# A Two-Helix Minibinder Against a Gamma-Glutamylcyclotransferase, Swap by Swap

The target is glutathione-specific gamma-glutamylcyclotransferase from Myxococcia, possibly one domain of it.

Target sequence: MTADAPVWVFGYGSLVWRPAMAYVARRAGRVEGWARRFWQASTDHRGTVEAPGRVLTLVPGDGAVWGMAYAIARDAWPDIEAALEVREQGGYARVTIDIGLAAGEQAGRVVETVAGLLYIATPANPQFIGPEPLEVTADIVRRSHGPSGSNVDYVLELDRALHAFGAADPDVSALAERVRAARSQPTPA

Starting minibinder sequence: DSDEELQRYFERMLEIIRASLRAKGASEEEIRREIRRLRRKFLRYARRTGNLRLAAFVERKLR

Structure prediction before any mutation:
Amino acid sequence: MTADAPVWVFGYGSLVWRPAMAYVARRAGRVEGWARRFWQASTDHRGTVEAPGRVLTLVPGDGAVWGMAYAIARDAWPDIEAALEVREQGGYARVTIDIGLAAGEQAGRVVETVAGLLYIATPANPQFIGPEPLEVTADIVRRSHGPSGSNVDYVLELDRALHAFGAADPDVSALAERVRAARSQPTPA
Amino acid sequence: DSDEELQRYFERMLEIIRASLRAKGASEEEIRREIRRLRRKFLRYARRTGNLRLAAFVERKLR
């Protein structure tokens, strides 16, 4: 990246529909060699310490992931970087990746590739859970809620947002289908 | 096989974590300590989940 070029940040989870930072542009983006996985506990947004929820990270894989890429002005980056690092403390890794950008905010033909940043939770993160059977994850999601809302809402909002810009993700949709009918079971207090 | 896939996952994540720590200015000694801590965590995870191949792999890397 040059001193005048923006910093690109790839959003794959809540950043897809709730960016927590100012940006000068956003475009649908594709990253090769990654997959979405609900391998993180959520103890502070979509669950509690006593009843953790499940949220996304990216893991290495053979396919590609569509998400939202945010261009951040270079002069705004130090403050945004600091805020992202506070939120991602304790086992998140910053990875430089190539992002294939679509022309606009809809997934489709890649027209440009930029270097950008990806923040992933790793097994070093204290909230790492790792792989679980889909039904186990669905049961946890059905029961968990936190200050940012229910874990079901997180999954359904993500699935809806991904579909809305042509970036539907089968792993997200599979969980969303399992929990969409889920409000037949009480949410623990 | 899923055990081999999970072993490859942990191997790749160790590489990524190592690179991330270097980019943040960690010394090689700090990186070695963090990688050792992470390998112990992987070992506990592998044993808790019954993943014998991952456990054997991680034990070989703990020195």

All structures here are computed models, and the direction of every binding change is likewise a computer prediction that no measurement has confirmed.

## 1. K41T + Y45M

What happens when two helix 2 residues of the binder are replaced together, with K41 becoming threonine and Y45 becoming methionine?

Prediction: affinity falls sharply against the starting design, which remains the working design. Before the swap, the K41 side chain hydrogen-bonds to the backbone of target residues P123 and N125, while Y45 rests against target F128. Afterwards the model offers no reliable placement for either new residue. Threonine is shorter and uncharged, and methionine is not aromatic, so both old interactions are probably hard to replace. The trial cannot say which swap does more harm.

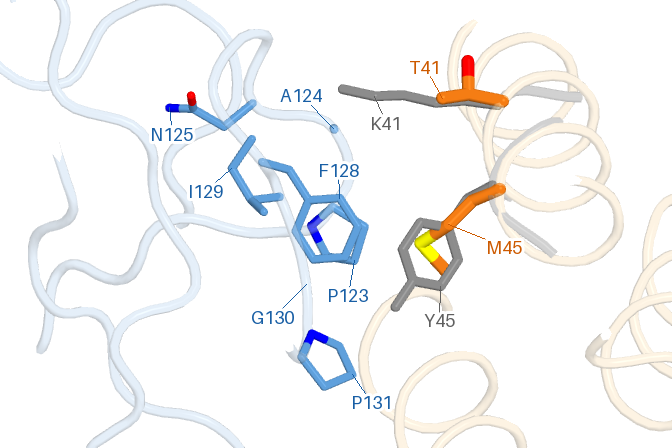
Close-up of K41T + Y45M, with the variant laid onto the earlier design's pose: old side chains gray, new ones orange, and target residues P123, A124, N125, F128, I129, G130 and P131 blue. The close-ups each come from a single predicted structure, whose polar contacts are dashed; the discussion ignores those that don't recur across predictions.

## 2. F10W

F10 sits in the first half of helix 1. What if this phenylalanine becomes the larger aromatic tryptophan?

Prediction: the variant binds more weakly than the working design, which is kept. The contacts do not explain this. F10 has no lasting contact with the target, whereas W10 settles against target P123. Elsewhere on the binder, R12 gains a hydrogen bond to the backbone of target G33, and I16 reaches target V95. More contacts, then, do not guarantee a better computed result.

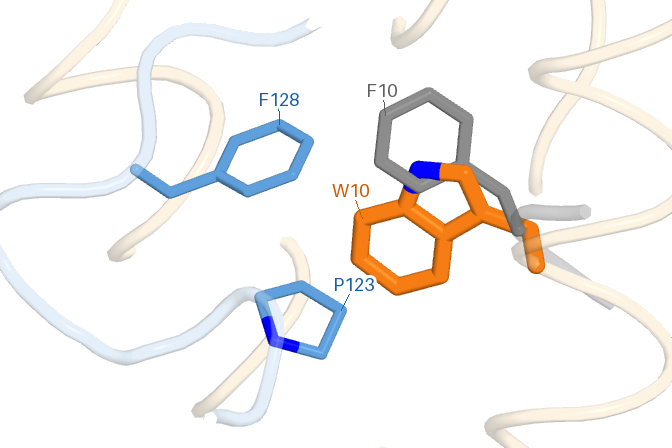
Close-up of F10W, with target residues P123 and F128.

## 3. L6K

Near the start of helix 1 lies L6. What does the working design do if this greasy side chain is exchanged for a charged lysine?

Prediction: computed binding goes down by a large margin, and L6 stays. In the working design, L6 nestles against P131, in a loop of the target. With K6 the model no longer places this part of the interface dependably. A likely reason is that a charged side chain is a poor partner for the nonpolar surface of a proline.

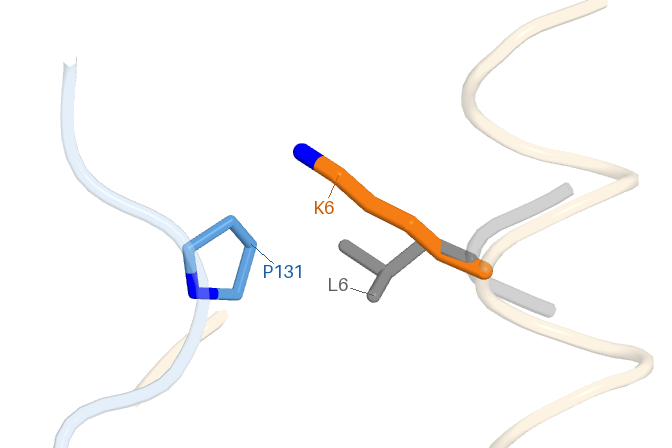
Close-up of L6K, with the variant laid onto the earlier design's pose and target residue P131 shown.

## 4. R12E

Now turn to R12, in the middle of helix 1. What if its positive charge is reversed by a swap to glutamate?

Prediction: this swap is computed to be strongly unfavorable, so the working design keeps R12. There, the arginine lies along target P60, on a strand. No trustworthy placement emerges for E12. The acidic target residue D62 is only two positions along from P60, so a negative side chain may well be repelled here.

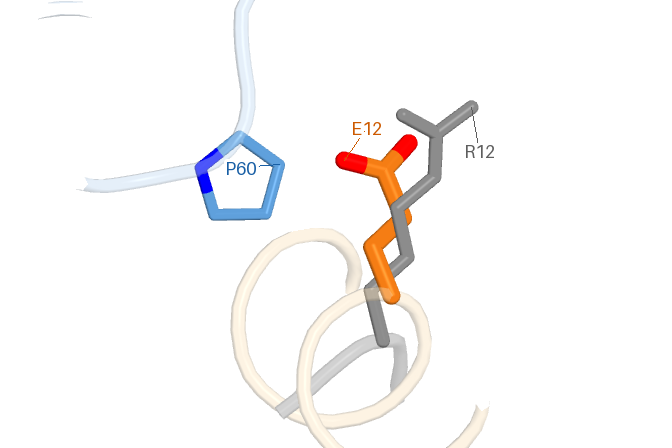
Close-up of R12E, with target residue P60.

## 5. K24E

K24 is toward the end of helix 1. What does a reversal from positive lysine to negative glutamate do?

Prediction: affinity rises by a large margin, and K24E is carried forward into a new working design. K24 made no lasting contact with the target. E24 forms a salt bridge with target R94 and a hydrogen bond with target T96, both on a strand. Opposite charges attract, which probably favors glutamate beside R94.

The binder also shifts on the target. R12 gains a salt bridge with D62, I16 meets P60 and S20 meets V95. In exchange, Y9 leaves W39, M13 leaves P123 and I17 leaves T122. The improvement therefore belongs to the whole rearrangement, not only to the new contacts of E24.

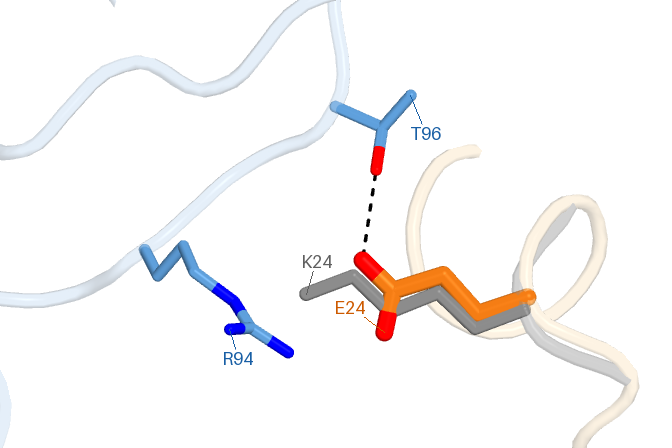
Close-up of K24E, with the old binder laid onto the new pose and target residues R94 and T96 shown.

## 6. L6F + E24Y

Suppose both ends of helix 1 change at once, with L6 becoming phenylalanine and E24 becoming tyrosine. How does the working design respond?

Prediction: the double variant is expected to bind far more weakly, and neither swap is kept. L6 had been touching target P131, and E24 had been paired with target R94 and hydrogen-bonded to T96. Neither replacement is placed with confidence. Tyrosine has no negative charge to offer R94, which may account for part of the loss. The share due to L6F remains unknown.

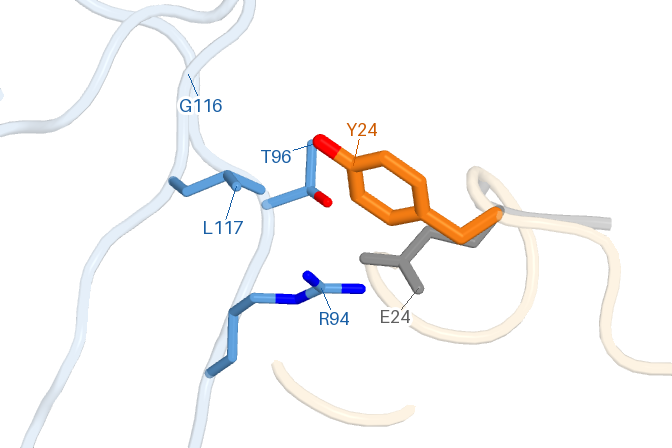
Close-up of E24Y, with the variant laid onto the earlier design's pose and target residues R94, T96, G116 and L117 shown.

## 7. S2M

S2 is at the very beginning of helix 1. What does a longer, greasier methionine bring to the working design?

Prediction: essentially nothing changes in computed affinity, and S2 is retained. The serine already touches target P131. M2 keeps that contact and extends it to the neighboring target residues E132 and P133. The larger side chain finds more surface, yet this edge of the interface seems to gain little from it.

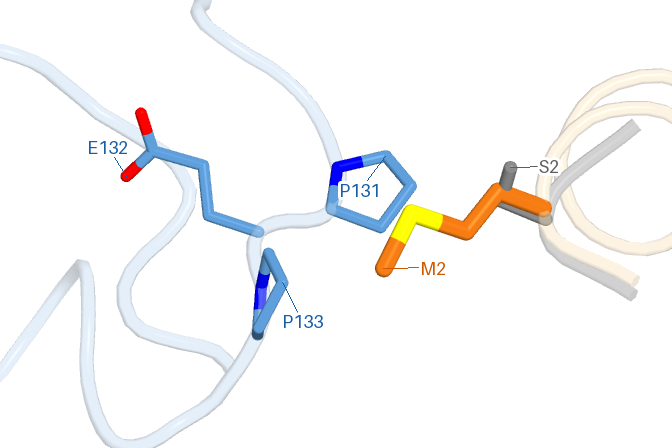
Close-up of S2M, with target residues P131, E132 and P133.

## 8. S2P + F10Y

Here are two more helix 1 swaps made together: S2 to proline, and F10 to tyrosine. Does the working design benefit?

Prediction: it does not; affinity drops, and both original residues stay. P2 still touches target P131, as S2 did. The contacts change further along: F10 had been resting on target P123, and Y10 has no lasting contact. M13 also lets go of target T122. The added hydroxyl of tyrosine may suit the greasy spot by P123 less well, but the two swaps were not tested separately.

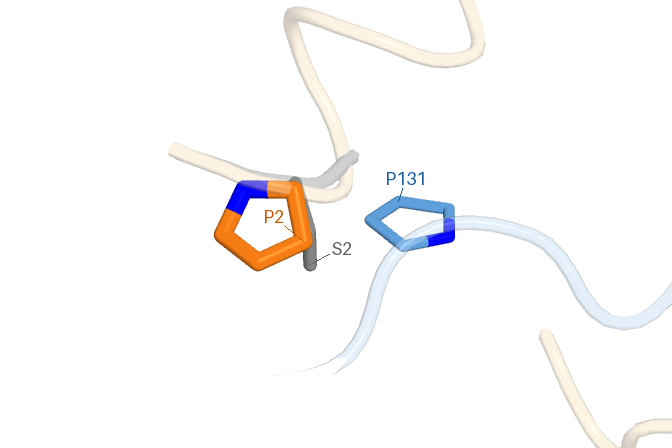
Close-up of S2P, with target residue P131.

## 9. Y45F

Y45 returns, this time alone. If tyrosine on helix 2 loses only its hydroxyl and becomes phenylalanine, what follows?

Prediction: computed binding stays about level with the working design, which keeps Y45. The tyrosine touches target P123, F128 and I129, and its side chain hydrogen-bonds to the backbone of I129. F45 gives up that hydrogen bond but holds all three packing contacts. The aromatic ring thus appears to matter more here than the hydroxyl.

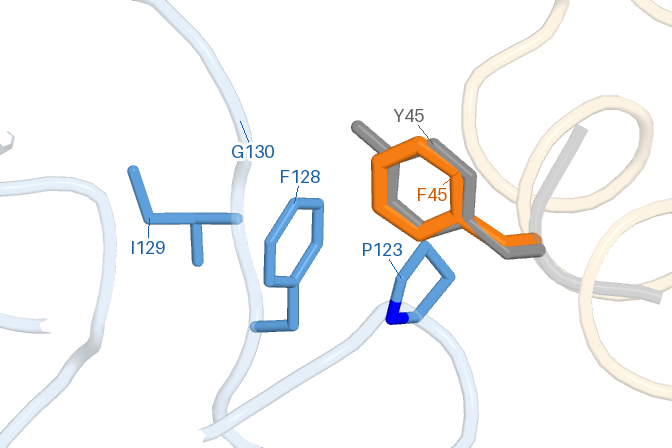
Close-up of Y45F, with target residues P123, F128, I129 and G130.

## 10. S2T + R48E

What if S2 becomes threonine while R48, farther along helix 2 than Y45, becomes glutamate?

Prediction: the pair is computed to be highly unfavorable, and the working design is unchanged. T2 preserves the contact with target P131. R48 only grazes target P123, N125 and F128, and E48 loses even that. The binder shifts too: R8 pairs with target D62 and Y9 meets W39, but M13 leaves T122, E24 loses its hydrogen bond to T96, and Y45 leaves P123. Losing the arginine's positive charge may contribute, though two swaps and a shift are tangled together.

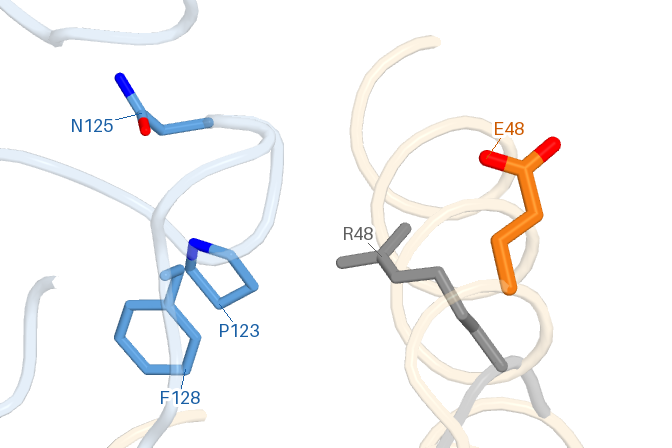
Close-up of R48E, with target residues P123, N125 and F128.

## 11. F42V + Y45M

Two aromatic residues on helix 2 are now replaced by nonaromatic ones: F42 by valine and Y45 by methionine. Is grease alone enough?

Prediction: the variant binds more weakly than the working design, so both aromatics remain. F42 had covered target T122 and P123; V42 covers P123 and A124. Y45 had touched P123, F128 and I129, whereas M45 moves to A124 and P126. Some contacts appear elsewhere, including Y9 with W39, but M13 loses T122 and E24 loses its hydrogen bond to T96. The missing aromatic rings are a plausible cause, without showing which one counts more.

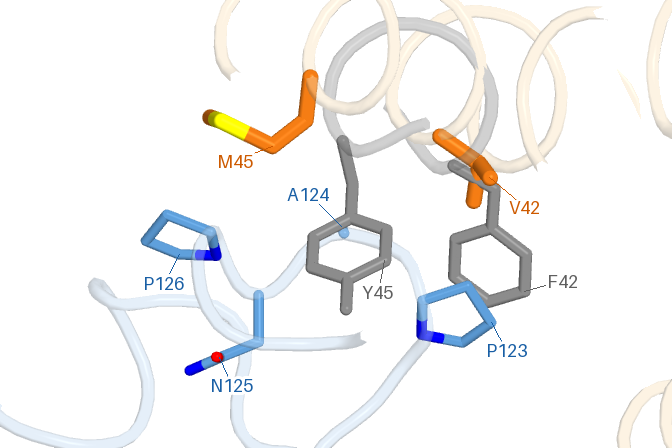
Close-up of F42V + Y45M, with the old binder laid onto the new pose and target residues P123, A124, N125 and P126 shown.

## 12. R48Y

Back to R48, now by itself. Can an uncharged aromatic tyrosine stand in for the arginine?

Prediction: affinity falls steeply, and R48 stays in the working design. The arginine's light contacts with target P123, N125 and F128 vanish, and Y48 makes no lasting ones of its own. Such faint contacts hardly account for so large a drop. What tyrosine lacks is arginine's positive charge, which may be what this position needs.

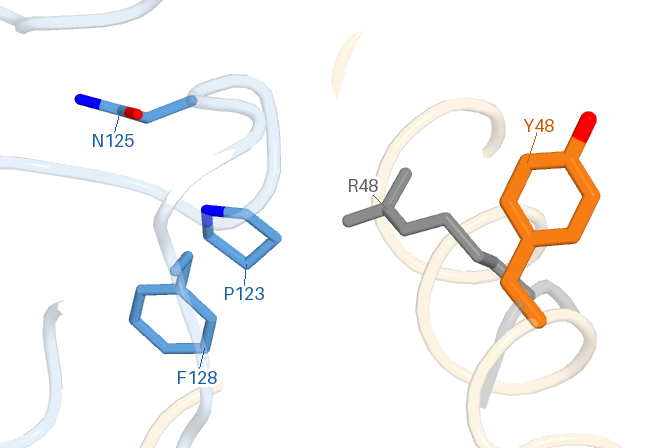
Close-up of R48Y, with target residues P123, N125 and F128.

## 13. R12T + I16L

Two neighbors on one face of helix 1 change together, R12 to threonine and I16 to leucine. What becomes of the working design?

Prediction: a large loss of computed binding, so neither swap is adopted. R12 had been lying on target P60 and forming a salt bridge with D62, while I16 touched W34 and P60. The model cannot place either replacement reliably. Threonine carries no charge for D62, a probable part of the problem. I16L is a much milder change, but its own effect is not isolated.

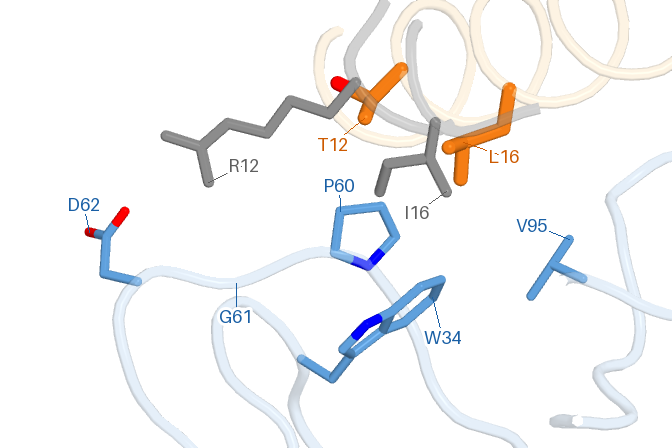
Close-up of R12T + I16L, with target residues W34, P60, G61, D62 and V95.

## 14. L6F + L38A

What if L6 on helix 1 becomes the bulkier phenylalanine while L38 on helix 2 shrinks to alanine?

Prediction: the pair is expected to bind much more weakly, and both leucines are kept. L6 sits on target P131, and L38 makes only slight contact with target A124. Neither new side chain has a dependable position in the model. Phenylalanine may be too large for the space L6 fills, but with L38A made alongside it, that is only a possibility.

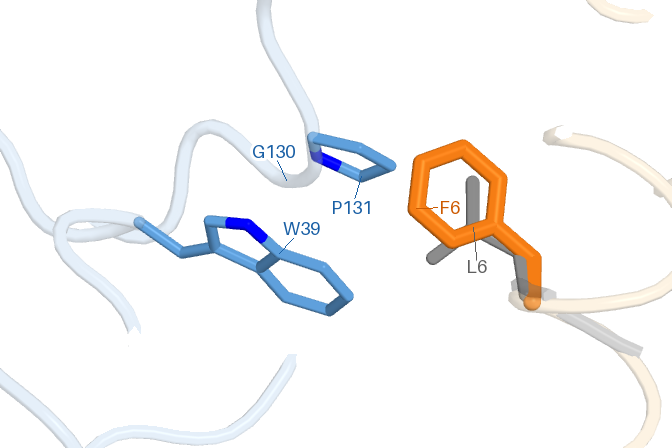
Close-up of L6F, with the variant laid onto the earlier design's pose and target residues W39, G130 and P131 shown.

## 15. M13L + A23R

Consider helix 1 again: M13, near its middle, becomes leucine, and A23, next to E24, becomes arginine. Which way does the balance tip?

Prediction: affinity rises, and both swaps enter the new working design. M13 had touched target W34, P60, I120 and T122; L13 keeps only P60 and T122. A23 had no lasting contact, whereas R23 reaches T96 and forms a salt bridge with target D98. Y9 also regains W39. The attraction between R23 and D98 could help, but this trial cannot divide the gain between the two swaps.

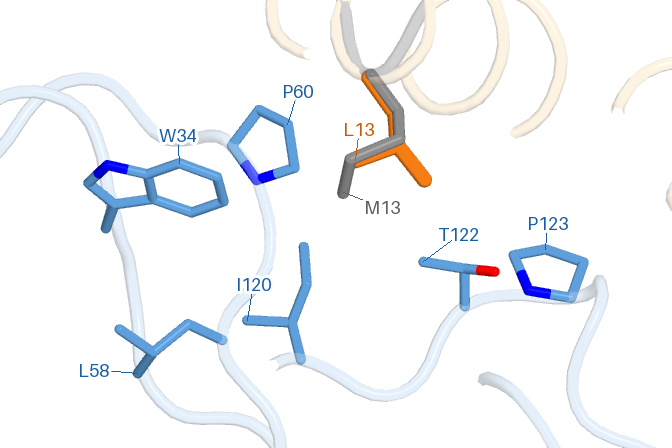
Close-up of M13L, with target residues W34, L58, P60, I120, T122 and P123.

## 16. I17M

I17 is on helix 1, one position beyond I16. What does the more flexible methionine do there?

Prediction: the swap is computed to be unfavorable, and the working design keeps I17. The local contacts say little: I17 lightly touches target A93 and V95, and M17 lightly touches A93, R94 and V95. Larger differences lie elsewhere. F42 leaves target A124, and the R48 side chain loses its hydrogen bond to the backbone of F128, while E5 gains contact with W39. Why a change at position 17 would cause this is not clear from the contacts.

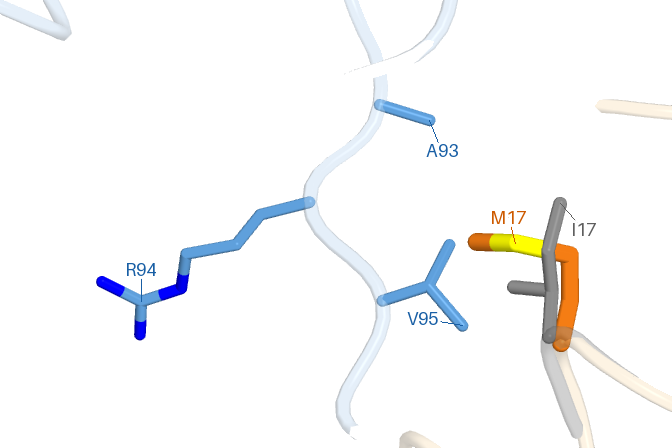
Close-up of I17M, with target residues A93, R94 and V95.

## 17. R23S

R23 arrived alongside M13L. What if it is now cut back to a small, uncharged serine?

Prediction: computed binding holds steady, and the working design keeps R23. The arginine's contact with target T96 dwindles to a light touch, and its salt bridge with D98 disappears. Since the predicted affinity hardly moves, that salt bridge seems to add little. A surface-exposed charge pair often gains little overall, because both partners give up water to meet.

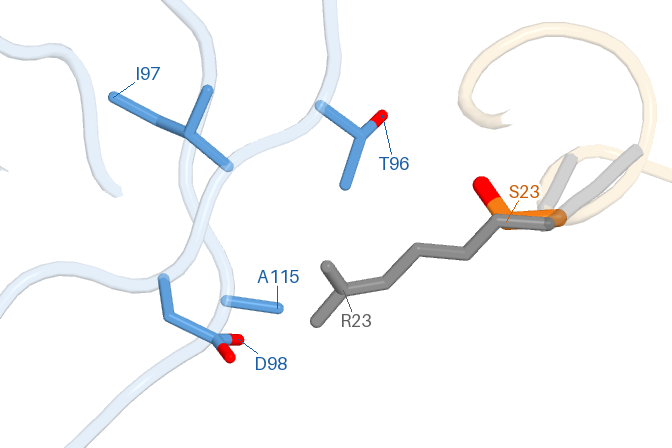
Close-up of R23S, with target residues T96, I97, D98 and A115.

## The overall best design

The best design is the working design that carries K24E, M13L and A23R. Its predicted affinity is far above that of the starting design, and its interface is modelled with confidence.

Final minibinder sequence: DSDEELQRYFERLLEIIRASLRREGASEEEIRREIRRLRRKFLRYARRTGNLRLAAFVERKLR

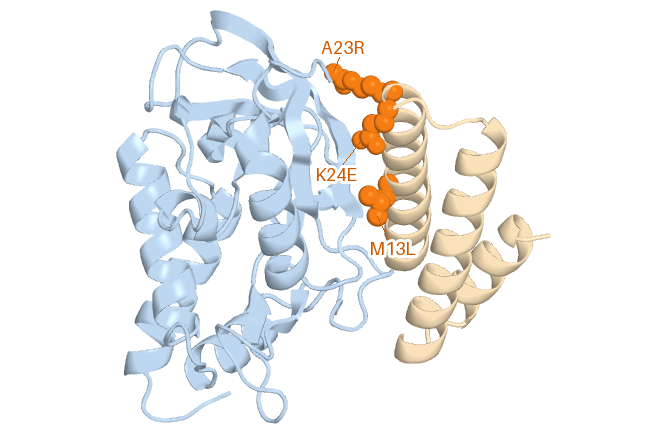
The whole final complex, with the target pale blue, the binder pale orange, and the side chains that differ from the start as orange spheres.

## What this target wants from a binder

The predictions favor a greasy helix 1 face with charges at chosen points. Position 6 calls for leucine against target P131: lysine alone is strongly unfavorable, and phenylalanine fails in both trials that include it, though never tested alone. F10 is better left as it is, since tryptophan does worse and tyrosine does worse in a pair. Position 13 accepts leucine, and I17 is preferred over methionine.

Charge should be matched to the target. Position 12 favors arginine, near D62; glutamate is strongly unfavorable, and threonine fails in a pair. Position 24 favors glutamate, facing R94, over the original lysine. An arginine at position 23 can pair with D98, but serine does about as well.

On helix 2, position 45 favors an aromatic ring beside P123, F128 and I129, with or without the hydroxyl; methionine appears only in losing pairs. F42 and K41 also look worth keeping, though their replacements were tested only in pairs. R48 should stay: tyrosine alone is very costly, and glutamate is too in a pair. Position 2 is tolerant, at least of methionine.

Above all, the predictions advise against placing a charge where the target is greasy, reversing a charge that already has a partner, or judging a swap by its number of contacts alone.